Reshaping a minibinder against an ABM domain-containing protein

The target, an ABM domain-containing protein from Eubacteriales: MLTLLATLKVKPGKEAEVAGICSQLAKEVLAKEKDCLMYIPHVVKNDPTEIVFFEKYKDKEAFKAHGSSAYFQAAAQKFEDLLEGKIQVKFLEEV

The starting minibinder, 84 residues long: SEEFAELLIKLVEEDDPEKEKVIKELMKLPEEEAEKIMDKVVEKAKSKEVVQKIAFLALDLNEDSDSPPDYVYAAYISYRMKHN

Folding the sequences together gives this model.
Amino acid sequence: MLTLLATLKVKPGKEAEVAGICSQLAKEVLAKEKDCLMYIPHVVKNDPTEIVFFEKYKDKEAFKAHGSSAYFQAAAQKFEDLLEGKIQVKFLEEV
Amino acid sequence: SEEFAELLIKLVEEDDPEKEKVIKELMKLPEEEAEKIMDKVVEKAKSKEVVQKIAFLALDLNEDSDSPPDYVYAAYISYRMKHN
Repeated sequence: MLTLLATLKVKPGKEAEVAGICSQLAKEVLAKEKDCLMYIPHVVKNDPTEIVFFEKYKDKEAFKAHGSSAYFQAAAQKFEDLLEGKIQVKFLEEV
Repeated sequence: SEEFAELLIKLVEEDDPEKEKVIKELMKLPEEEAEKIMDKVVEKAKSKEVVQKIAFLALDLNEDSDSPPDYVYAAYISYRMKHN
């Protein structure tokens, strides 16, 4: 079980575009990756420039399959000109 | 740190068995130093396959967790954003 939060900081004025890309990516992930248990973008309340993905994968193979997909690559390339800085990552363990 | 990144890229490109020892050494460094090395890997790597292999090997070799280090996966995503 791999669980992570991925945080995107969106350039002011690009919020709707990034949210649309994230929504389309999430639909594709959940439709195609049977072992991706959670893949849900959220906007932070009172800060439309911050989006957090809640991601959970059954195992390492599921995680590697997601990271290797063409549609993940396509979404990642779209983000380059739309975000402030790097995507932040935190892997989590259940208490 | 630049020399470490160049060595790691070379060993992964050549599929040299020493790549696993070097990845383990990377993961034992202080996080700030290891992150700087991965930033150099992102800057110098010629293919996404090299950075992907580093990330997935770090996942497989991490004895302390079921996940790769945060900075390794962040570097992989950073490379994928920049590479057309």

The site combines a helical stretch of the target, including Lys60, Phe63, Lys64 and Gln73, with a loop carrying Lys86 and Ile87 and a strand carrying Val89 and Phe91. The binder meets it mainly through helices 4 and 5 and the loop between them. All structures here are computed, and the binding outcomes are predictions drawn from them, not measurements. Each candidate makes one or more swaps in the running best binder and is compared with it.

Q: What happens with Gln52 to Ser, in helix 4?

A: The swap is predicted to impair binding. Gln52 hydrogen-bonds to target Ser68, while serine holds no lasting contact, probably because it is too short to reach.

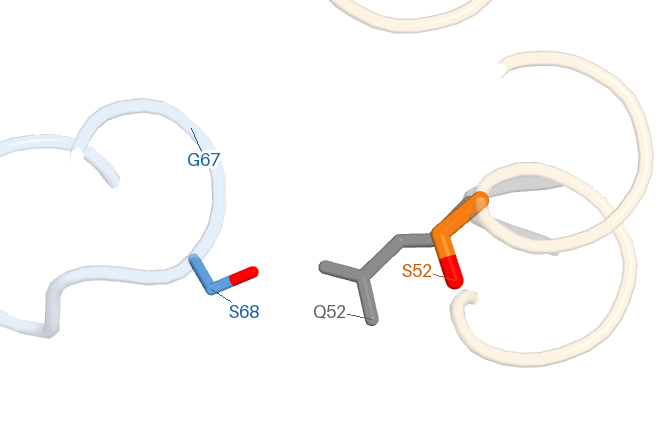
Gln52 to Ser beside target Gly67 and Ser68, with the old side chain gray, the new one orange and target residues blue. Here and below, any dashes link polar atoms that lie close in one sampled model; a bond that most other predictions lack is treated as absent in the text.

Q: What about Phe56 to Arg in helix 4, Tyr73 to Val in helix 5 and Asn84 to His at the C-terminus?

A: Together they are predicted to be severely damaging. Phe56 lies against target Lys64, Tyr73 nestles among target Leu4, Phe63, Val89 and Phe91, and Asn84 grazes target Gln77. The candidate cannot be placed reliably on the target, so its contacts are unknown, but losing both aromatic rings is a plausible cause.

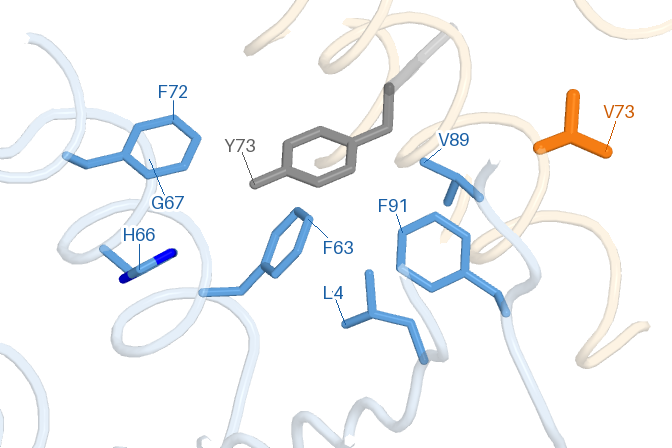
Tyr73 to Val, overlaid on the earlier pose, with target Leu4, Phe63, Val89 and Phe91.

Q: How do Leu59 to Tyr in helix 4 and Lys82 to Tyr in helix 5 fare?

A: This pair is predicted to impair binding greatly. Leu59 fits against target Lys60, Phe63 and Lys64, whereas Lys82 only brushes target Glu80. No dependable complex emerges; tyrosine may be too bulky for the leucine's place.

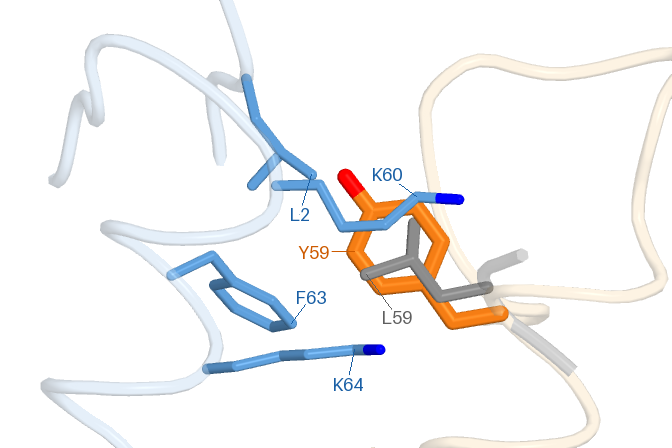
Leu59 to Tyr with target Leu2, Lys60, Phe63 and Lys64.

Q: And Asp70 to Thr, in helix 5, with Asn84 to Met?

A: The combination is predicted to be highly damaging. Asp70 rests on target Val89 and Lys90 and hydrogen-bonds to the backbone of target Phe91. The new arrangement is uncertain, but disturbing that bond seems costlier than losing the light touch of Asn84.

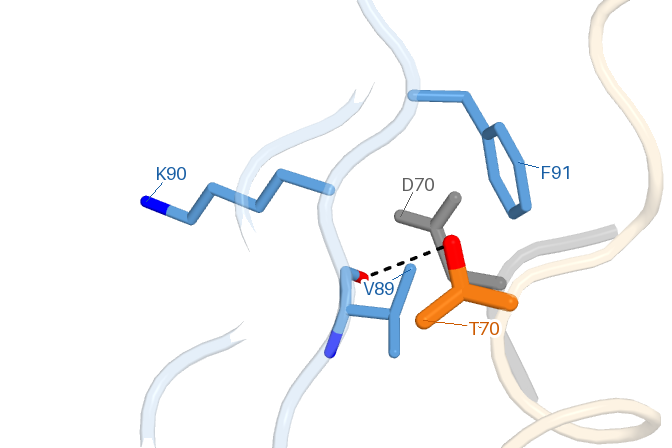
Asp70 to Thr with target Val89, Lys90 and Phe91.

Q: What comes of Glu35 to Ala in helix 3, Phe56 to Gly, and Ile77 to Val in helix 5?

A: They are predicted to impair binding sharply. Glu35 skims target Lys86, Phe56 covers target Lys64 and Ile77 meets target Ile87. All three side chains shrink, which could thin the packing, though there is no trustworthy complex to inspect.

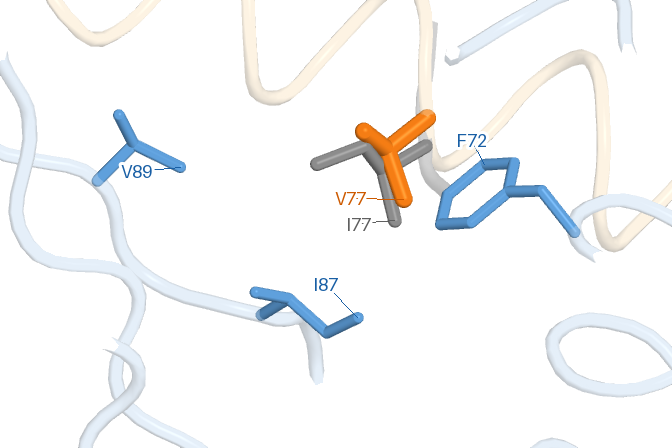
Ile77 to Val with target Phe72, Ile87 and Val89.

Q: What do Glu32 to Lys in helix 3 and Pro68 to Lys in the loop before helix 5 do?

A: They are predicted to be damaging. Position 32 has no stable target contact either way. Pro68 sits against target Phe63 and Phe91, and lysine gives this up. Binder Leu59 and Pro69 pick up target Phe91, but other nearby contacts lapse, suggesting that the rigid proline helps seat the loop.

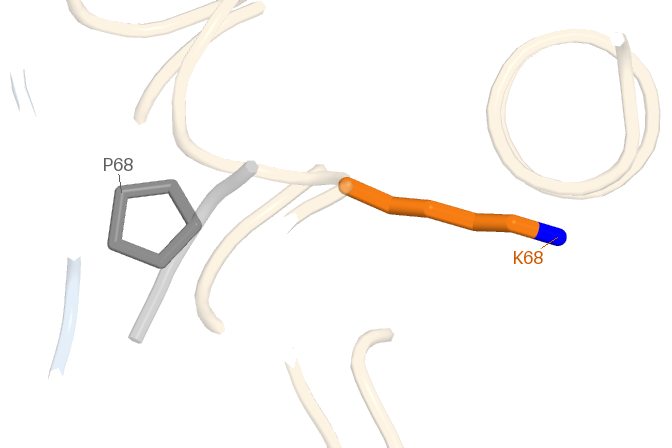
Pro68 to Lys, with the old binder overlaid on the new pose.

Q: What is the effect of Ala74 to Ser, in helix 5?

A: It is predicted to be tolerated, with essentially no change, and is not kept. Serine retains the contact with target Val89 and adds a hydrogen bond to the backbone of target Ile87. That bond may only repay the cost of taking a hydroxyl out of water.

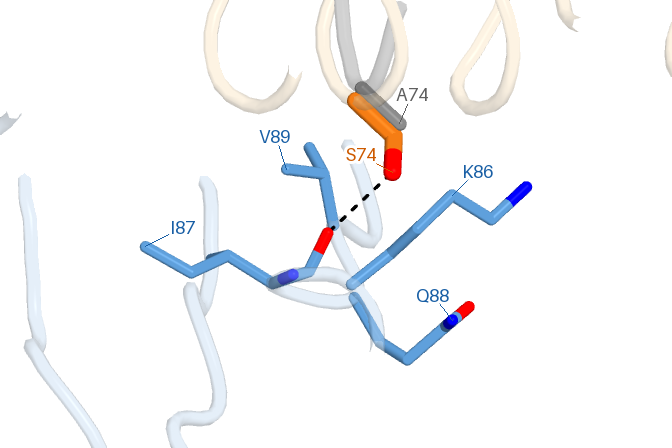
Ala74 to Ser with target Lys86, Ile87, Gln88 and Val89.

Q: How about Asp70 to Arg, with His83 to Tyr in the tail?

A: These are predicted to impair binding heavily. Arg70 hardly reaches target Val89 and Phe91 and lacks aspartate's hydrogen bond to the strand. Tyr83 drops the backbone hydrogen bond that His83 makes to target Gln73. Either loss could matter.

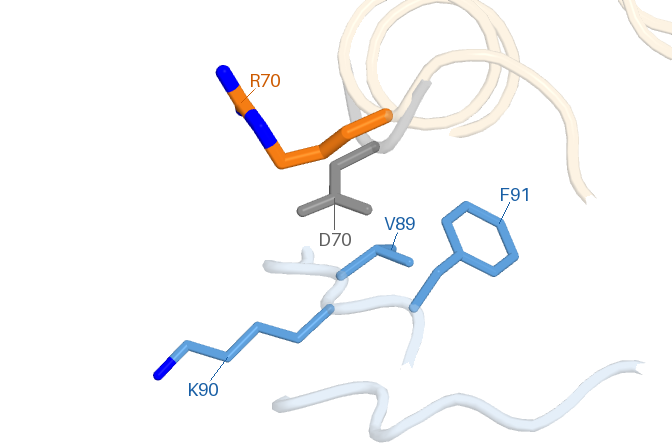
Asp70 to Arg with target Val89, Lys90 and Phe91.

Q: What follows from Phe56 to Tyr, Leu59 to His and Tyr73 to Asn?

A: The trio is predicted to be very damaging, and no reliable placement is found. The original residues cover target Phe63, Lys64 and Phe91 between them, and more polar replacements probably suit that carbon-rich surface poorly.

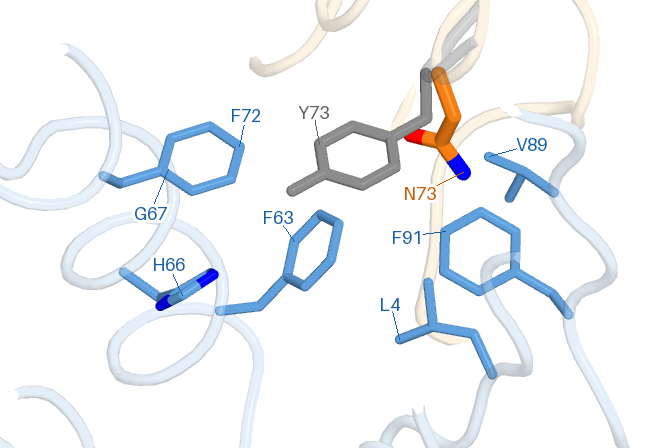
Tyr73 to Asn, overlaid on the earlier pose, with target Phe63, Val89 and Phe91.

Q: And Glu35 to Asp, with Asp60 to Gly in helix 4?

A: This candidate is predicted to impair binding greatly, leaving its position on the target unresolved. Glu35 is marginal, but binder Asp60 forms a salt bridge with target Lys64. Glycine removes that charge and may also loosen the helix.

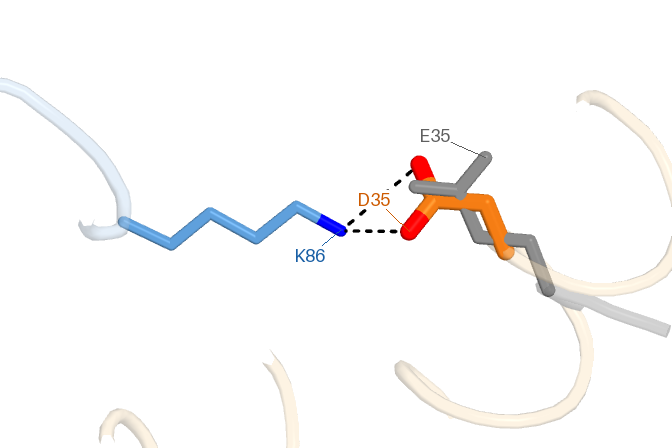
Glu35 to Asp with target Lys86.

Q: What happens with Phe56 to Trp and Leu59 to Arg?

A: The swaps are predicted to be severely damaging. The old side chains lie along target Lys60, Phe63 and Lys64. Arginine might be repelled by the lysines and tryptophan might crowd them, but the modeled complex is too uncertain to tell.

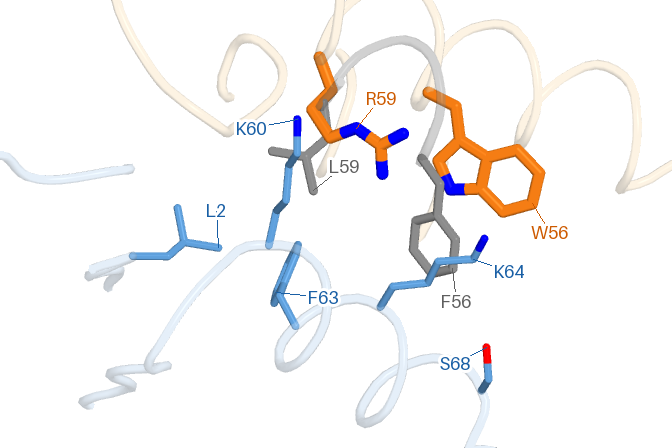
Leu59 to Arg and Phe56 to Trp with target Lys60, Phe63, Lys64 and Ser68.

Q: How does Ser78 to Asp, in helix 5, fare?

A: It is predicted to improve binding and becomes the running best. Serine scarcely meets target Lys86, while aspartate settles against it. Opposite charges probably help, although the modeled contact is packing rather than a salt bridge.

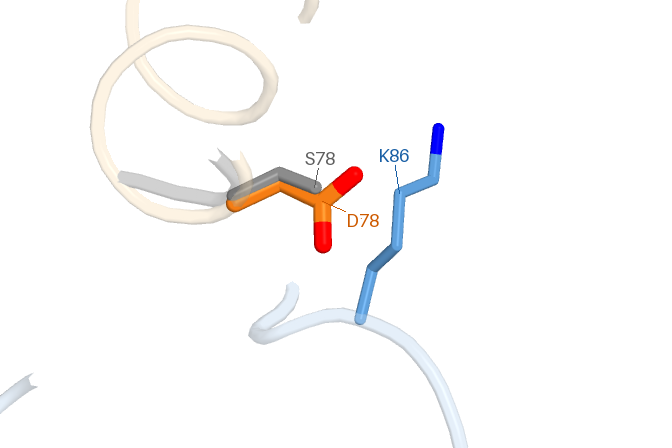
Ser78 to Asp with target Lys86.

Q: What about Lys21 to Glu in helix 2, Leu59 to Ile, and Arg80 to Leu in helix 5?

A: The set is predicted to be advantageous, and all three carry forward. Position 21 stays off the interface, and Ile59 keeps leucine's partners. Arg80 makes hydrogen bonds with target Gly67, Gln73 and Gln77; Leu80 instead lies against target Phe72, Gln73 and Ala76. Binder Lys48 gains a hydrogen bond to target Gln73 as binder His83 loses one, and binder Phe56 reaches target Gly67. Nonpolar packing at position 80 may outweigh the lost bonds, but no swap is tested alone.

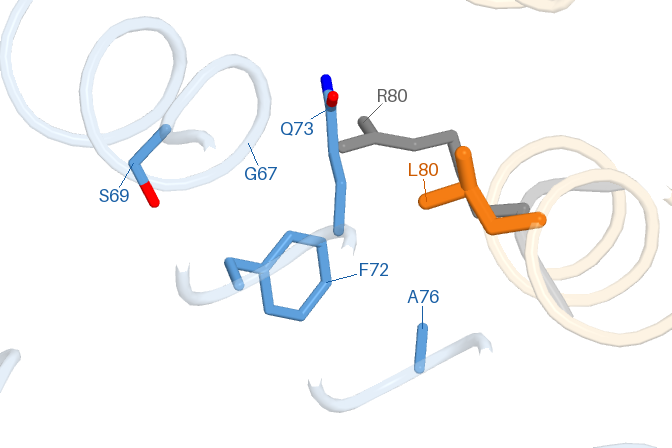
Arg80 to Leu with target Gly67, Phe72, Gln73 and Ala76.

Q: What do Ser65 to Val, in helix 4, and Asn84 to His do?

A: They are predicted to improve binding, and both join the running best. Val65 loses serine's faint contact with target Glu93. His84 keeps the hydrogen bond that Asn84 now makes to target Glu80 and adds packing against target Gln77 and Glu80. Binder Ile59 shifts from target Lys64 to target Phe91, which binder Pro69 also reaches. The histidine ring may supply useful surface; its earlier appearance came with swaps at positions 56 and 73 that could have masked any benefit.

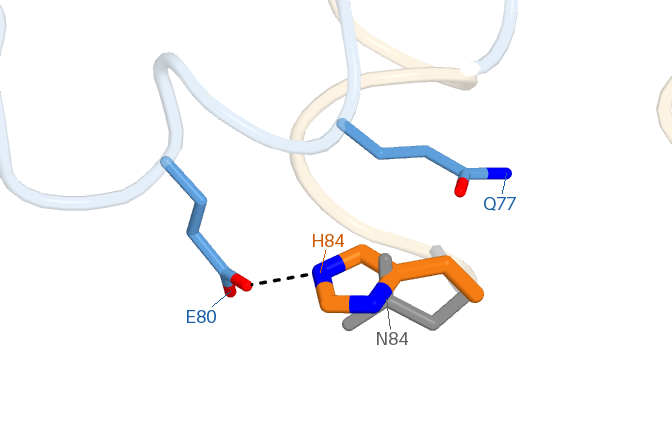
Asn84 to His with target Gln77 and Glu80.

Q: What comes of Ile59 to Asp and Ile77 to Phe?

A: The pair is predicted to be highly damaging. Asp59 gains a salt bridge to target Lys60 but leaves target Phe63 and Phe91. Phe77 keeps target Phe72 and Ile87 and adds target Phe63 and Val89. Despite these additions, a charge beside the aromatic patch, or a ring too large for its space, could be costly.

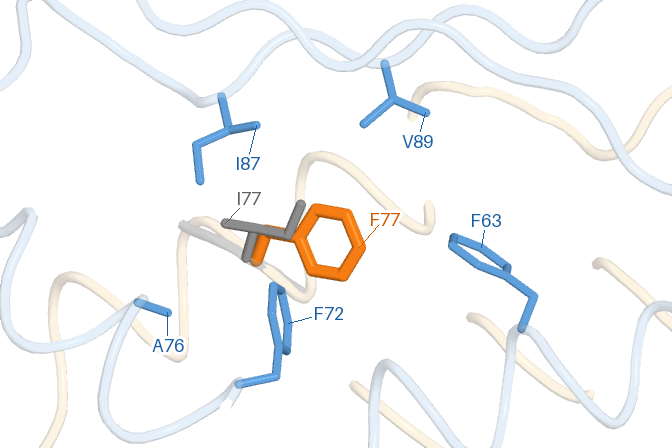
Ile77 to Phe with target Phe63, Phe72, Ile87 and Val89.

Q: And Ile59 to Lys with Tyr73 to Gln?

A: These are predicted to impair binding severely, with no credible bound arrangement. Both original residues touch target Phe63 and Phe91, and flexible polar side chains are probably poor cover for those rings.

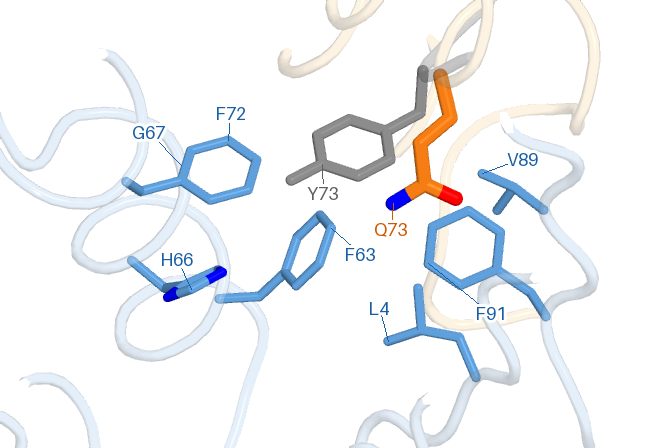
Tyr73 to Gln, overlaid on the earlier pose, with target Phe63, Val89 and Phe91.

Q: How do Ile59 to Gln, Leu80 to Ser and, also in helix 5, Met81 to His fare?

A: The candidate is predicted to be very damaging. Gln59 trades target Lys60, Phe63 and Phe91 for target Lys64. Ser80 only grazes leucine's partners, and His81 keeps target Phe79 and Leu83 but exchanges target Ile87 for Ala76. New salt bridges to target Lys60 and Lys86 apparently cannot offset the lost hydrophobic packing.

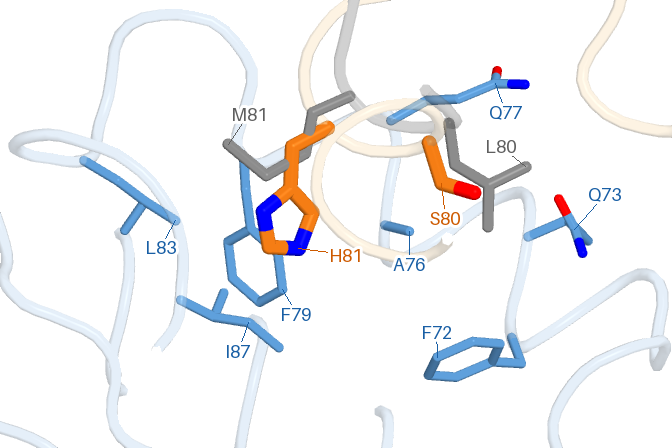
Met81 to His and Leu80 to Ser with target Gln73, Ala76, Phe79, Leu83 and Ile87.

Q: What happens with Lys48 to Asn in helix 4, Asp70 to Ile and Tyr73 to Met?

A: They are predicted to impair binding greatly. Asn48 loses the hydrogen bond to target Gln73, and Ile70 touches target Phe91 without bonding to its backbone. Met73 keeps target Phe63 but not Val89 or Phe91, hinting that hydrophobic character alone is not enough along this strand.

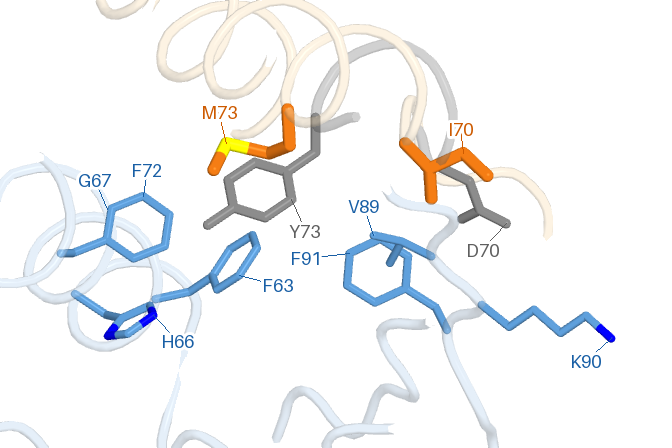
Tyr73 to Met and Asp70 to Ile with target Phe63, Val89, Lys90 and Phe91.

The best design overall carries Lys21 to Glu, Leu59 to Ile, Ser65 to Val, Ser78 to Asp, Arg80 to Leu and Asn84 to His. It is predicted to bind far better than the start, with a confidently modeled interface.

Its sequence: SEEFAELLIKLVEEDDPEKEEVIKELMKLPEEEAEKIMDKVVEKAKSKEVVQKIAFLAIDLNEDVDSPPDYVYAAYIDYLMKHH

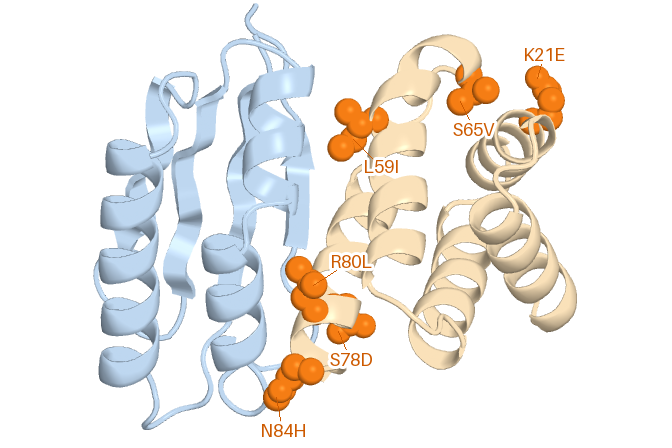
The final complex, with the target pale blue, the binder pale orange and side chains that differ from the start as orange spheres.

The predictions favor a binder that covers the target's Phe63, Val89 and Phe91 with an aliphatic residue at binder position 59, isoleucine or leucine, and a tyrosine at 73, while Asp70 bonds to the target's strand backbone. Binder Phe56, Ile77, Leu80 and Met81 extend the nonpolar packing across the target's helices and loop. Most of this evidence comes from combined swaps, so individual roles are inferred.

Around that core, the predictions favor acidic binder residues facing target lysines: Asp60 at Lys64, and Asp39 and Asp78 at Lys86. They also favor polar side chains with enough reach, with binder Gln52, Lys48 and His84 meeting target Ser68, Gln73 and Glu80 respectively. Of these, only Gln52 and Asp78 are supported by single swaps. The changes to avoid, as modeled, are charged, polar or aromatic residues at binder position 59, replacing Phe56, Pro68, Asp70 or Tyr73, resizing Ile77, and giving up hydrophobic cover for an extra salt bridge.